Target, a LytTR family DNA-binding domain-containing protein from Flavobacteriaceae: MFVRSDRRMIKIDFNAIIYIESYSDYIKIHLANETITTREAISAIEAKLPKEQFIRIHRSYILSIANITSFTHEEITINNKSLPISRSYKKDVLNILEKF

Starting minibinder, 85 residues: MKALKAFVMSLSNEEIEEEIRQLEKKGEYVNLRDLRIAFFIQKELERRLKEASPETRRRIRKLIRAVKELRKEIKEVLRERLEAQ

Computed backbone of the complex, before any changes:
């Protein structure tokens, strides 16, 4: 995936992405050792992502399915971070189980 | 996901059998990582089945049946947890 950051196009490997966060006017793409910031809508980023590898759980969060460790009825844990599941995305989160 | 797949591929059939037993003992304490382990165990056993000797094939088929049931049970636990209030 290519994203614009600091007037440069940066190539990001899908397998390197842990989760993606909408923060203010920016999208933060969290990798293992760094965070890449870009001015794009989260829905535009979502459209670039392979649907078999990523799941949107909230208006503000897209997660790499491979990096999810657990969940409760209201949160998903990815690495050591818990992120909220919004009610409108709960059905999509249930579909994760069908992949395994 | 690559790390977990590689971990499972490195296990002997005996080690896989022990992993299945440990997962079965977790009951309601299972998580999504456990489901992924069970998934990769099944895929690896299916791969090994194709090349196994006649004696080993019977043991592998038994393990495949066990892990299929385990995956079903883990999914039920996780689904109930996600749908809880």
């Amino acid at each position: 995936m290519f994203v614009r950051s600091d007037r440069r196009m940066i190539k990001i490997d899908f397998n390197a992405i842990i989760y993606i966060e909408s923060y203010s006017d920016y999208i933060k793409i969290h990798l293992a050792n760094e965070t890449i910031t870009t001015r794009e809508a989260i829905s535009a980023i979502e459209a670039k992502l392979p649907k078999e590898q990523f799941i949107r759980i909230h208006r503000s969060y897209i997660l790499s399915i491979a990096n999810i460790t657990s969940f409760t009825h209201e949160e998903i844990t990815i690495n050591n971070k818990s992120l909220p599941i919004s009610r409108s995305y709960k059905k999509d989160v249930l579909n994760i189980l069908e992949k395994f | 996901m690559k790390a977990l797949k590689a971990f499972v591929m490195s296990l002997s059939n005996e080690e896989i059998e022990e992993e299945i037993r440990q997962l079965e003992k977790k009951g309601e304490y299972v998580n999504l990582r456990d489901l992924r382990i069970a998934f990769f165990i099944q895929k690896e056993l299916e791969r090994r089945l194709k090349e196994a000797s006649p004696e080993t094939r019977r043991r592998i088929r038994k393990l495949i049946r066990a892990v299929k049931e385990l995956r079903k049970e883990i999914k039920e636990v996780l689904r109930e947890r996600l749908e809880a209030q």

The site on the target combines helical residues (Ile65, Ala66, Val93, Leu94, Leu97), a strand (Thr69 to Phe71) and loop residues including Ile68 and the terminal Phe100. The binder meets it mainly with helices 3 and 4. Every structure, and every gain, loss or absence of effect described here, is computed rather than measured. Each mutant is compared with the parent sequence, the best design up to that point.

## Mutant 1

R33Q ranks higher and becomes the parent sequence. In binder helix 3, Arg33 forms a backbone-to-backbone hydrogen bond with target Thr69, which Gln33 only grazes. Binder Ala84 gains contact with target His73, but these shifts do not clearly explain the improvement.

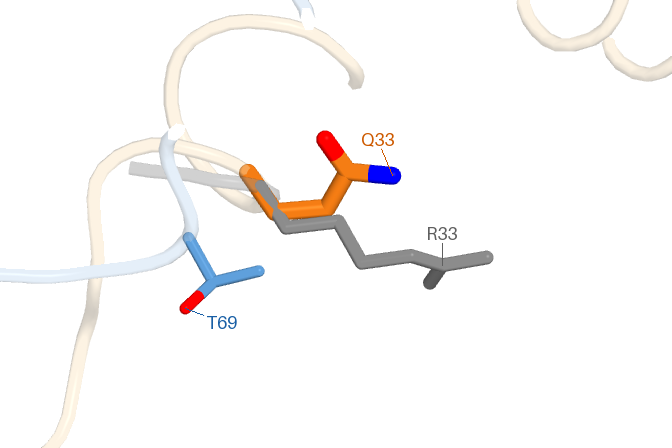
R33Q beside target Thr69, with the old side chain gray, the new one orange and target residues blue. Throughout, dashed lines are the polar contacts of just the one model drawn; the text follows the consensus of the predictions, so the two can differ.

## Mutant 2

R71Y/L78F/L82F is predicted to be severely damaging, and no reliable complex emerges. In the parent's helix 4, Arg71 hydrogen-bonds to the backbone of target Phe100, while the leucines cover target Phe71, Val93, Leu94 and Leu97. Aromatic rings may be too bulky here, though no single change can be blamed.

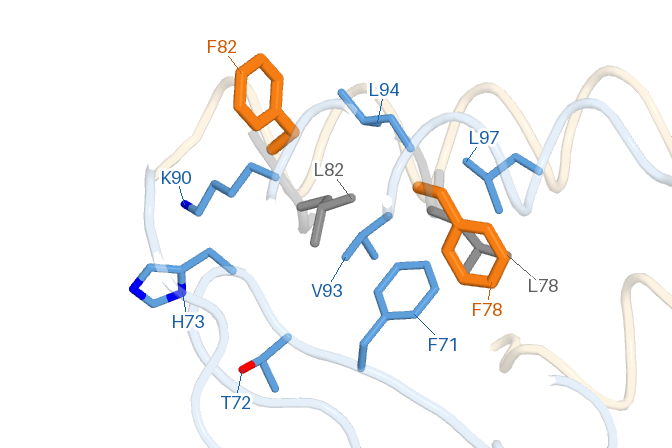
L78F and L82F, overlaid on the parent's pose, near target Phe71, Val93, Leu94 and Leu97.

## Mutant 3

L78K/R79V/E83F ranks far lower, with no dependable binding mode. The parent's Leu78 rests on target Phe71 and Leu97, and its Arg79 and Glu83 lie against target Leu94. Placing a charged lysine on the nonpolar patch is a plausible cause.

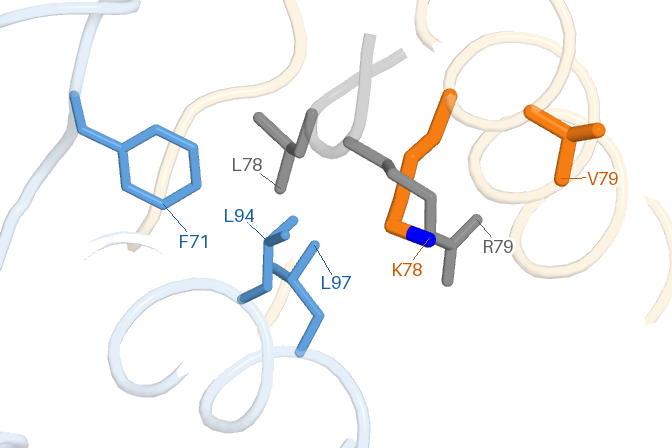
L78K and R79V, overlaid on the parent's pose, with target Phe71, Leu94 and Leu97.

## Mutant 4

K75N/R79K/A84Q is predicted to bind much worse. The original side chains touch target Phe100, Leu94 and His73, respectively. Asparagine offers less nonpolar surface than lysine, but the mutant's placement is too uncertain to show which change matters.

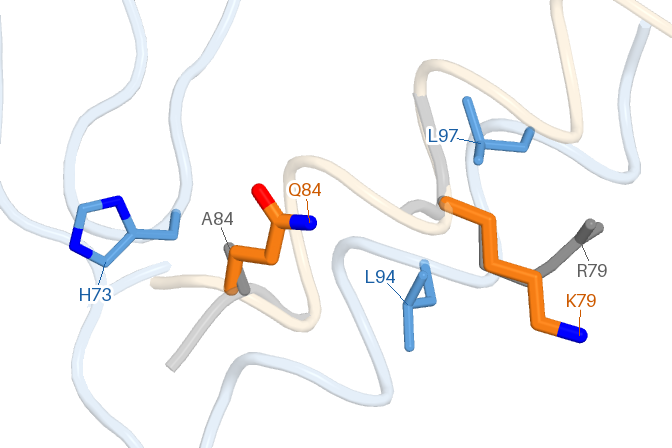
R79K and A84Q, overlaid on the parent's pose, with target His73, Leu94 and Leu97.

## Mutant 5

M1I/Q33G/K75M also ranks far lower and cannot be placed with confidence. Binder Met1 and Lys75 both contact target Phe100 in the parent. Their replacements may fit that ring poorly, or glycine may destabilize helix 3.

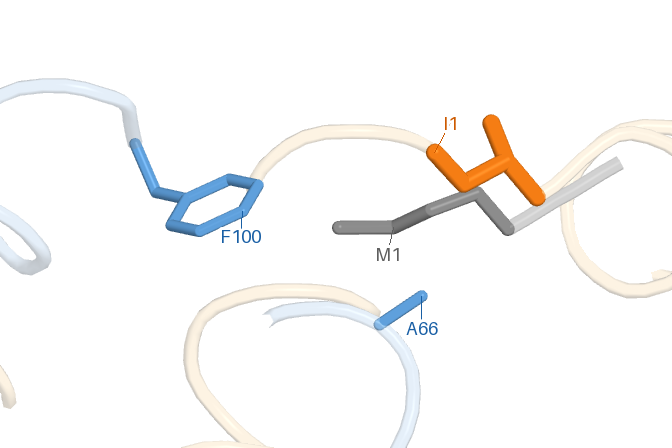
M1I, overlaid on the parent's pose, with target Ala66 and Phe100.

## Mutant 6

For F39M/L82Y, the prediction is much worse binding, without a credible pose. The parent's Phe39 contacts target Phe100, and its Leu82 nestles among target Phe71, Val93 and Leu94. Both mutants with a ring at binder position 82 fail, suggesting limited room, although each carries other changes.

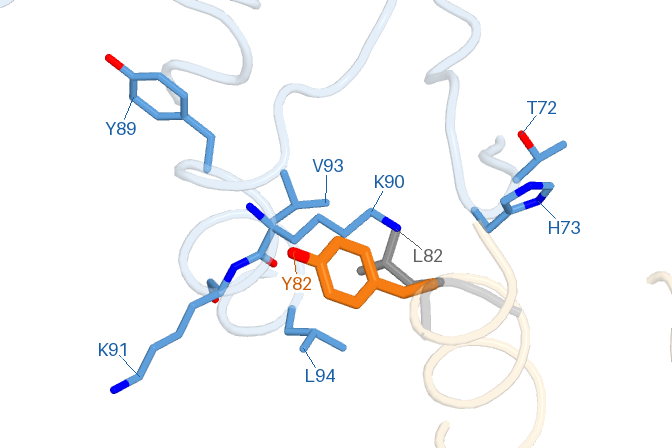
L82Y, overlaid on the parent's pose, near target Lys90, Val93 and Leu94.

## Mutant 7

R36E/E83R is predicted to be strongly damaging, leaving no well-defined complex. Binder Arg36 hydrogen-bonds to the backbone of target Ile65 and Ile68 and lies against Ala66 and Phe100. Glutamate cannot donate those bonds and may be repelled by backbone carbonyls. The charge reversal beside target Leu94 could also contribute.

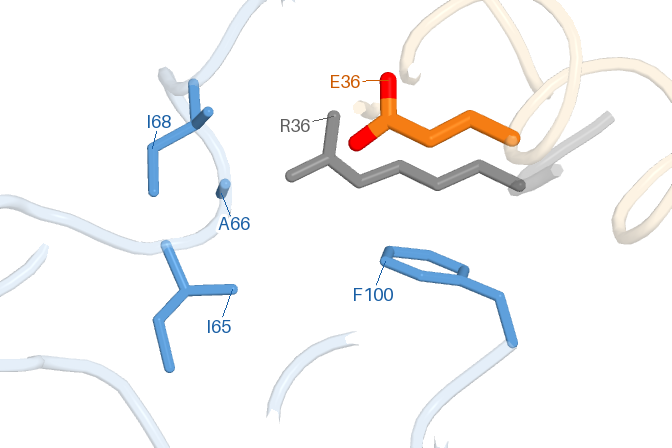
R36E with target Ile65, Ala66, Ile68 and Phe100.

## Mutant 8

F39Y is predicted to be tolerated, ranking about level, and is not kept. Either ring in binder helix 3 sits against target Phe100, and the added hydroxyl finds no evident partner.

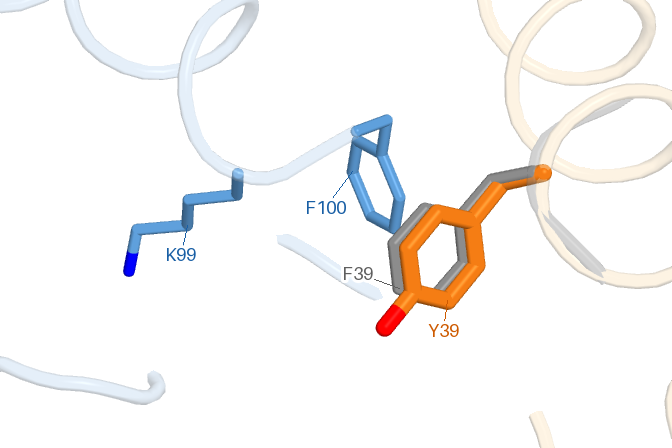
F39Y with target Lys99 and Phe100.

## Mutant 9

L35V/K75R/L78K ranks far lower, with no trustworthy pose. In the parent, Leu35 covers target Leu97 and Phe100, Lys75 touches Phe100, and Leu78 covers Phe71 and Leu97. Shortening one leucine and giving the other's position a charge probably disrupts this nonpolar cluster.

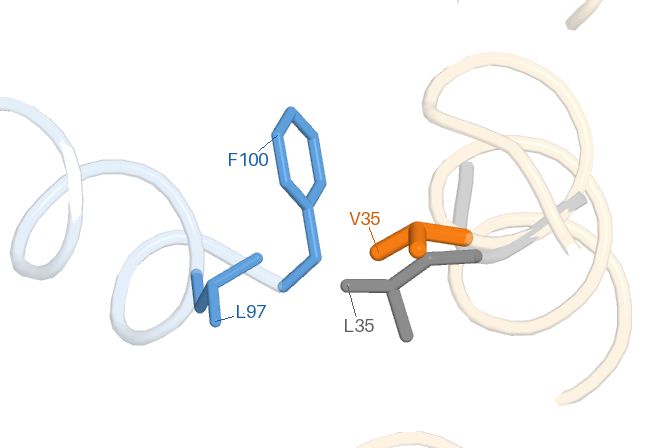
L35V, overlaid on the parent's pose, with target Leu97 and Phe100.

## Mutant 10

N31W/R81L is predicted to bind worse. The binder's loop residue Asn31 touches target Ser70, whereas tryptophan makes no lasting contact. Binder Leu81 reaches target Phe71 but gives up arginine's contact with Thr72 and the backbone hydrogen bond with His73. The new nonpolar contact apparently does not compensate for the losses along this polar edge.

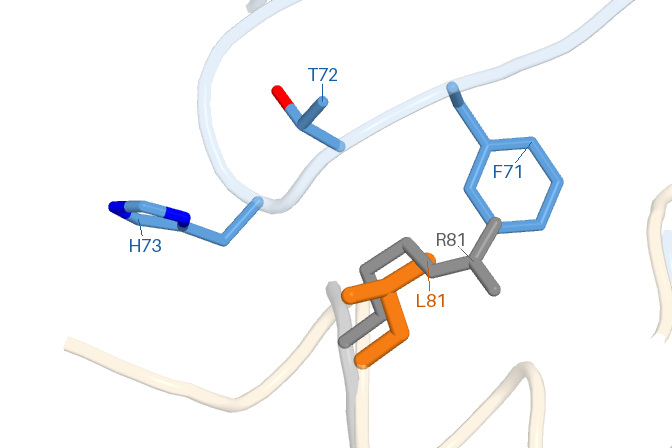
R81L with target Phe71, Thr72 and His73.

## Mutant 11

L35E alone is predicted to be severely damaging, and the binder no longer has a reliable pose. Its Leu35 lies against target Leu97 and Phe100. A carboxylate there would likely shed water without gaining a polar partner, and this single change is direct evidence for the position's importance.

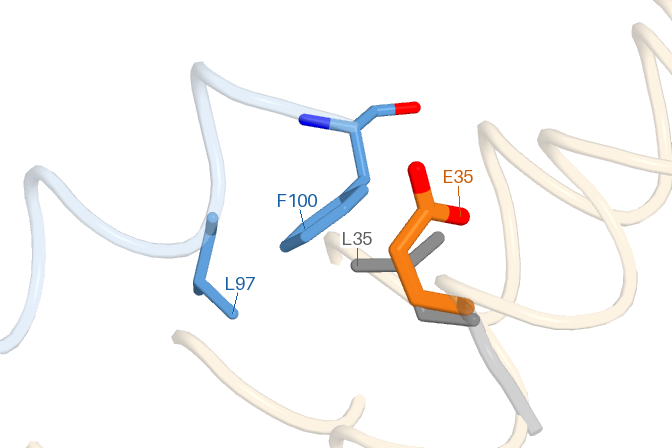
L35E, overlaid on the parent's pose, with target Leu97 and Phe100.

## Mutant 12

R36L/K75R is predicted to be advantageous and becomes the parent sequence. Binder Leu36 trades arginine's hydrogen bonds for nonpolar contact with target Ile65, while still touching Phe100. Binder Arg75 shifts from lysine's place at target Phe100 to Leu97 and Glu98, hydrogen-bonding to the Leu97 backbone. Either change may supply the gain, and K75R now seems a less likely culprit in mutant 9.

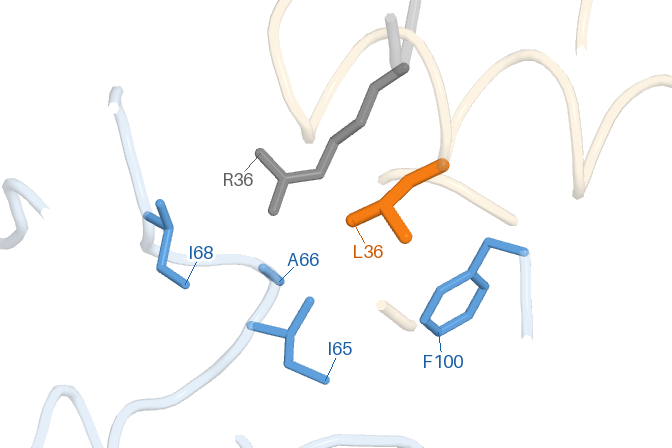
R36L with target Ile65, Ala66, Ile68 and Phe100.

## Mutant 13

E19K/F39Y ranks about the same and is not carried forward. Binder position 19, in helix 2, makes no persistent target contact with either charge, and Tyr39 again preserves the contact with target Phe100.

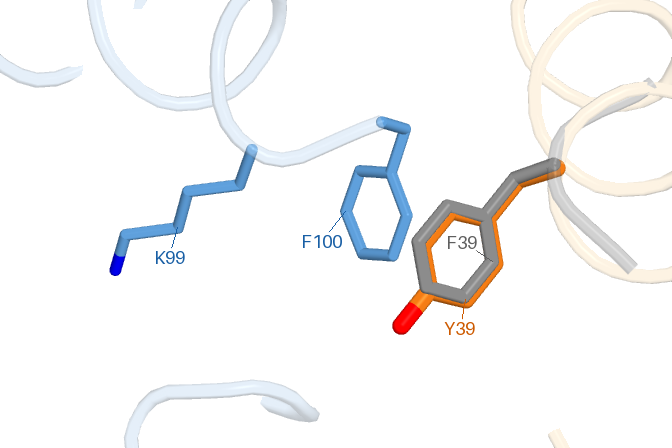
F39Y beside target Lys99 and Phe100.

## Mutant 14

N31Q/F39Y/A84G ranks higher, giving a new parent sequence. Binder Gln31 still touches target Ser70 but loses asparagine's hydrogen bond to the Thr69 backbone. Binder Tyr39 stays on target Phe100, and position 84 still only brushes His73. Since F39Y has been neutral, the loop changes are likelier contributors, though the contacts do not reveal why.

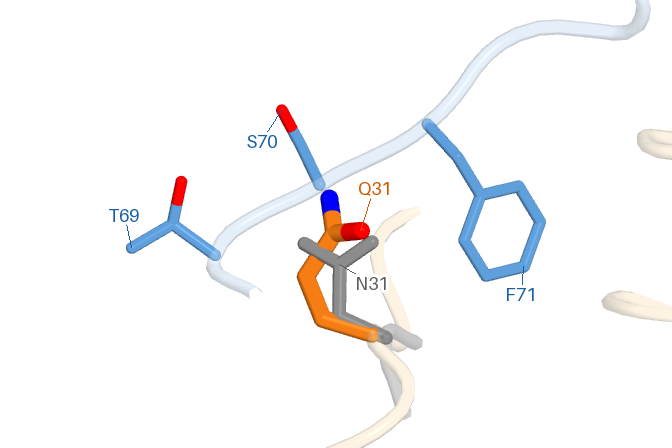
N31Q with target Thr69, Ser70 and Phe71.

## Mutant 15

L36Q/R79G is predicted to bind much worse. Binder Gln36 keeps target Phe100 but loses leucine's contacts with Ile65 and Ala66, and binder Met1 also leaves Ile65. Gly79 removes the salt bridge from binder Arg79 to target Glu98 and may loosen helix 4.

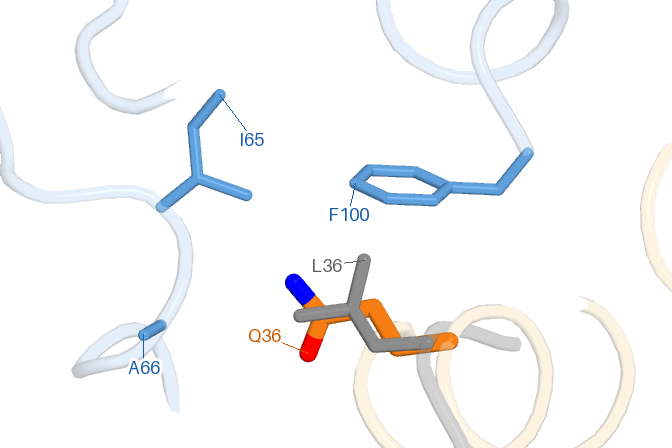
L36Q with target Ile65, Ala66 and Phe100.

## Mutant 16

Q31D/L36K/R79N ranks far lower. Binder Asp31 retains the contact with target Ser70, and Lys36 hydrogen-bonds to the backbone of target Ile65, Ala66 and Ile68. However, positions 36 and 1 no longer pack against target Ile65, and binder Asn79 touches Leu97 instead of pairing with Glu98. The added hydrogen bonds appear insufficient to offset these losses.

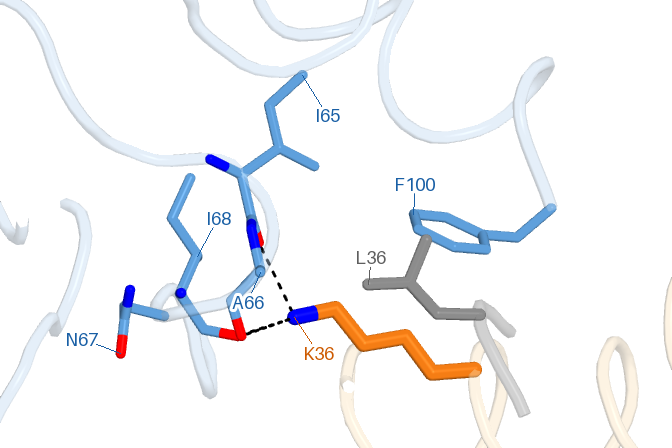
L36K with target Ile65, Ala66, Asn67, Ile68 and Phe100.

## Mutant 17

E24Q/L32I/E83L is predicted to be tolerated, with no clear gain, and the parent sequence stays. Binder position 24 has no stable target contact. Binder Ile32 adds target Ile65 to its contact with Ile68, and Leu83 remains on Leu94 as glutamate did. The salt bridge from binder Arg79 disappears, suggesting that it is dispensable or compensated.

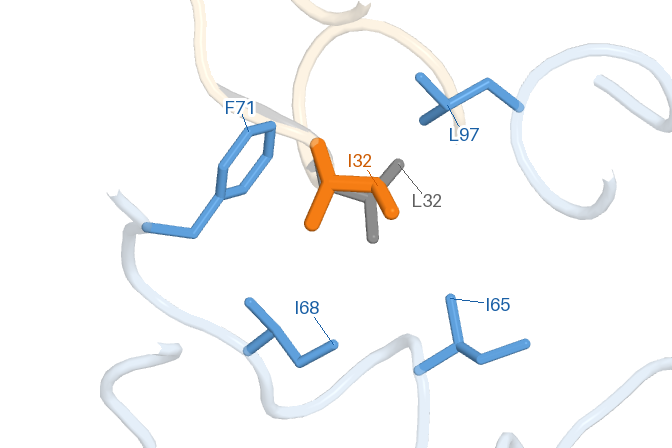
L32I with target Ile65, Ile68, Phe71 and Leu97.

## Mutant 18

R75F/E76R/E83L is predicted to bind better and is adopted. Binder Phe75 gives up the hydrogen bond to target Leu97 but spreads across Leu94, Leu97 and Glu98. Binder Leu83 stays on target Leu94, while position 76 makes no sustained contact. Binder Arg71 also gains a hydrogen bond to the target Lys99 backbone. Broader nonpolar coverage of this target helix may explain the gain, but no change is isolated.

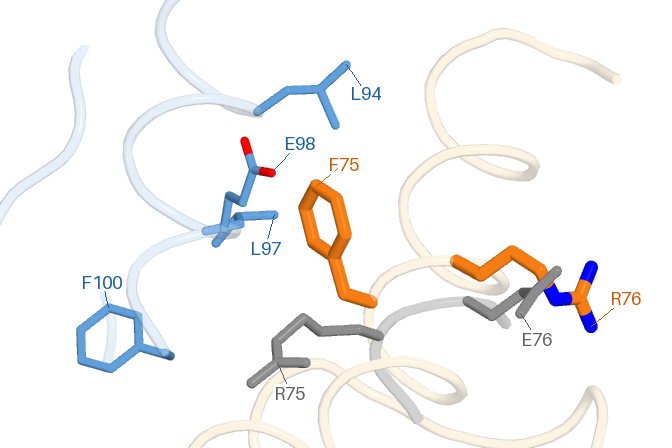
R75F and E76R with target Leu94, Leu97, Glu98 and Phe100.

## What the predictions favor

Mutant 18 is the best design overall. It ranks far higher than the start, has a confidently predicted interface, and carries N31Q/R33Q/R36L/F39Y/K75F/E76R/E83L/A84G.

Final sequence: MKALKAFVMSLSNEEIEEEIRQLEKKGEYVQLQDLLIAYFIQKELERRLKEASPETRRRIRKLIRAVKELRKEIFRVLRERLLGQ

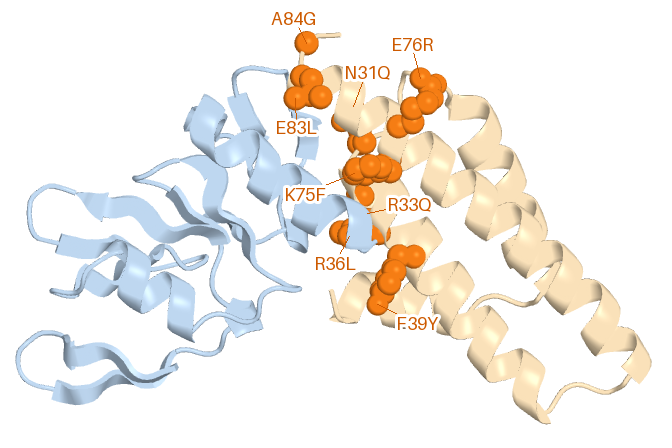
The final complex, with the target pale blue, the binder pale orange and side chains that differ from the start as orange spheres.

The predictions favor a largely nonpolar face on binder helices 3 and 4. In helix 3, aliphatic side chains at 32, 35 and 36 cover target Ile65, Ile68, Leu97 and Phe100, helped by binder Met1 and by either phenylalanine or tyrosine at 39. In helix 4, leucine suits 78 and 82 against target Phe71, while Phe75 and Leu83 cover target Leu94. Polar residues fit at the rim, with binder Gln31 at target Ser70, Arg71 bonding to the target's terminal backbone, and arginines retained at 79 and 81.

The clearest thing to avoid is a negative charge at binder position 35. On the weaker evidence of combined changes, the predictions also disfavor lysine at 78, aromatic rings at 78 or 82, glutamate, glutamine or lysine at 36, and replacing Arg79.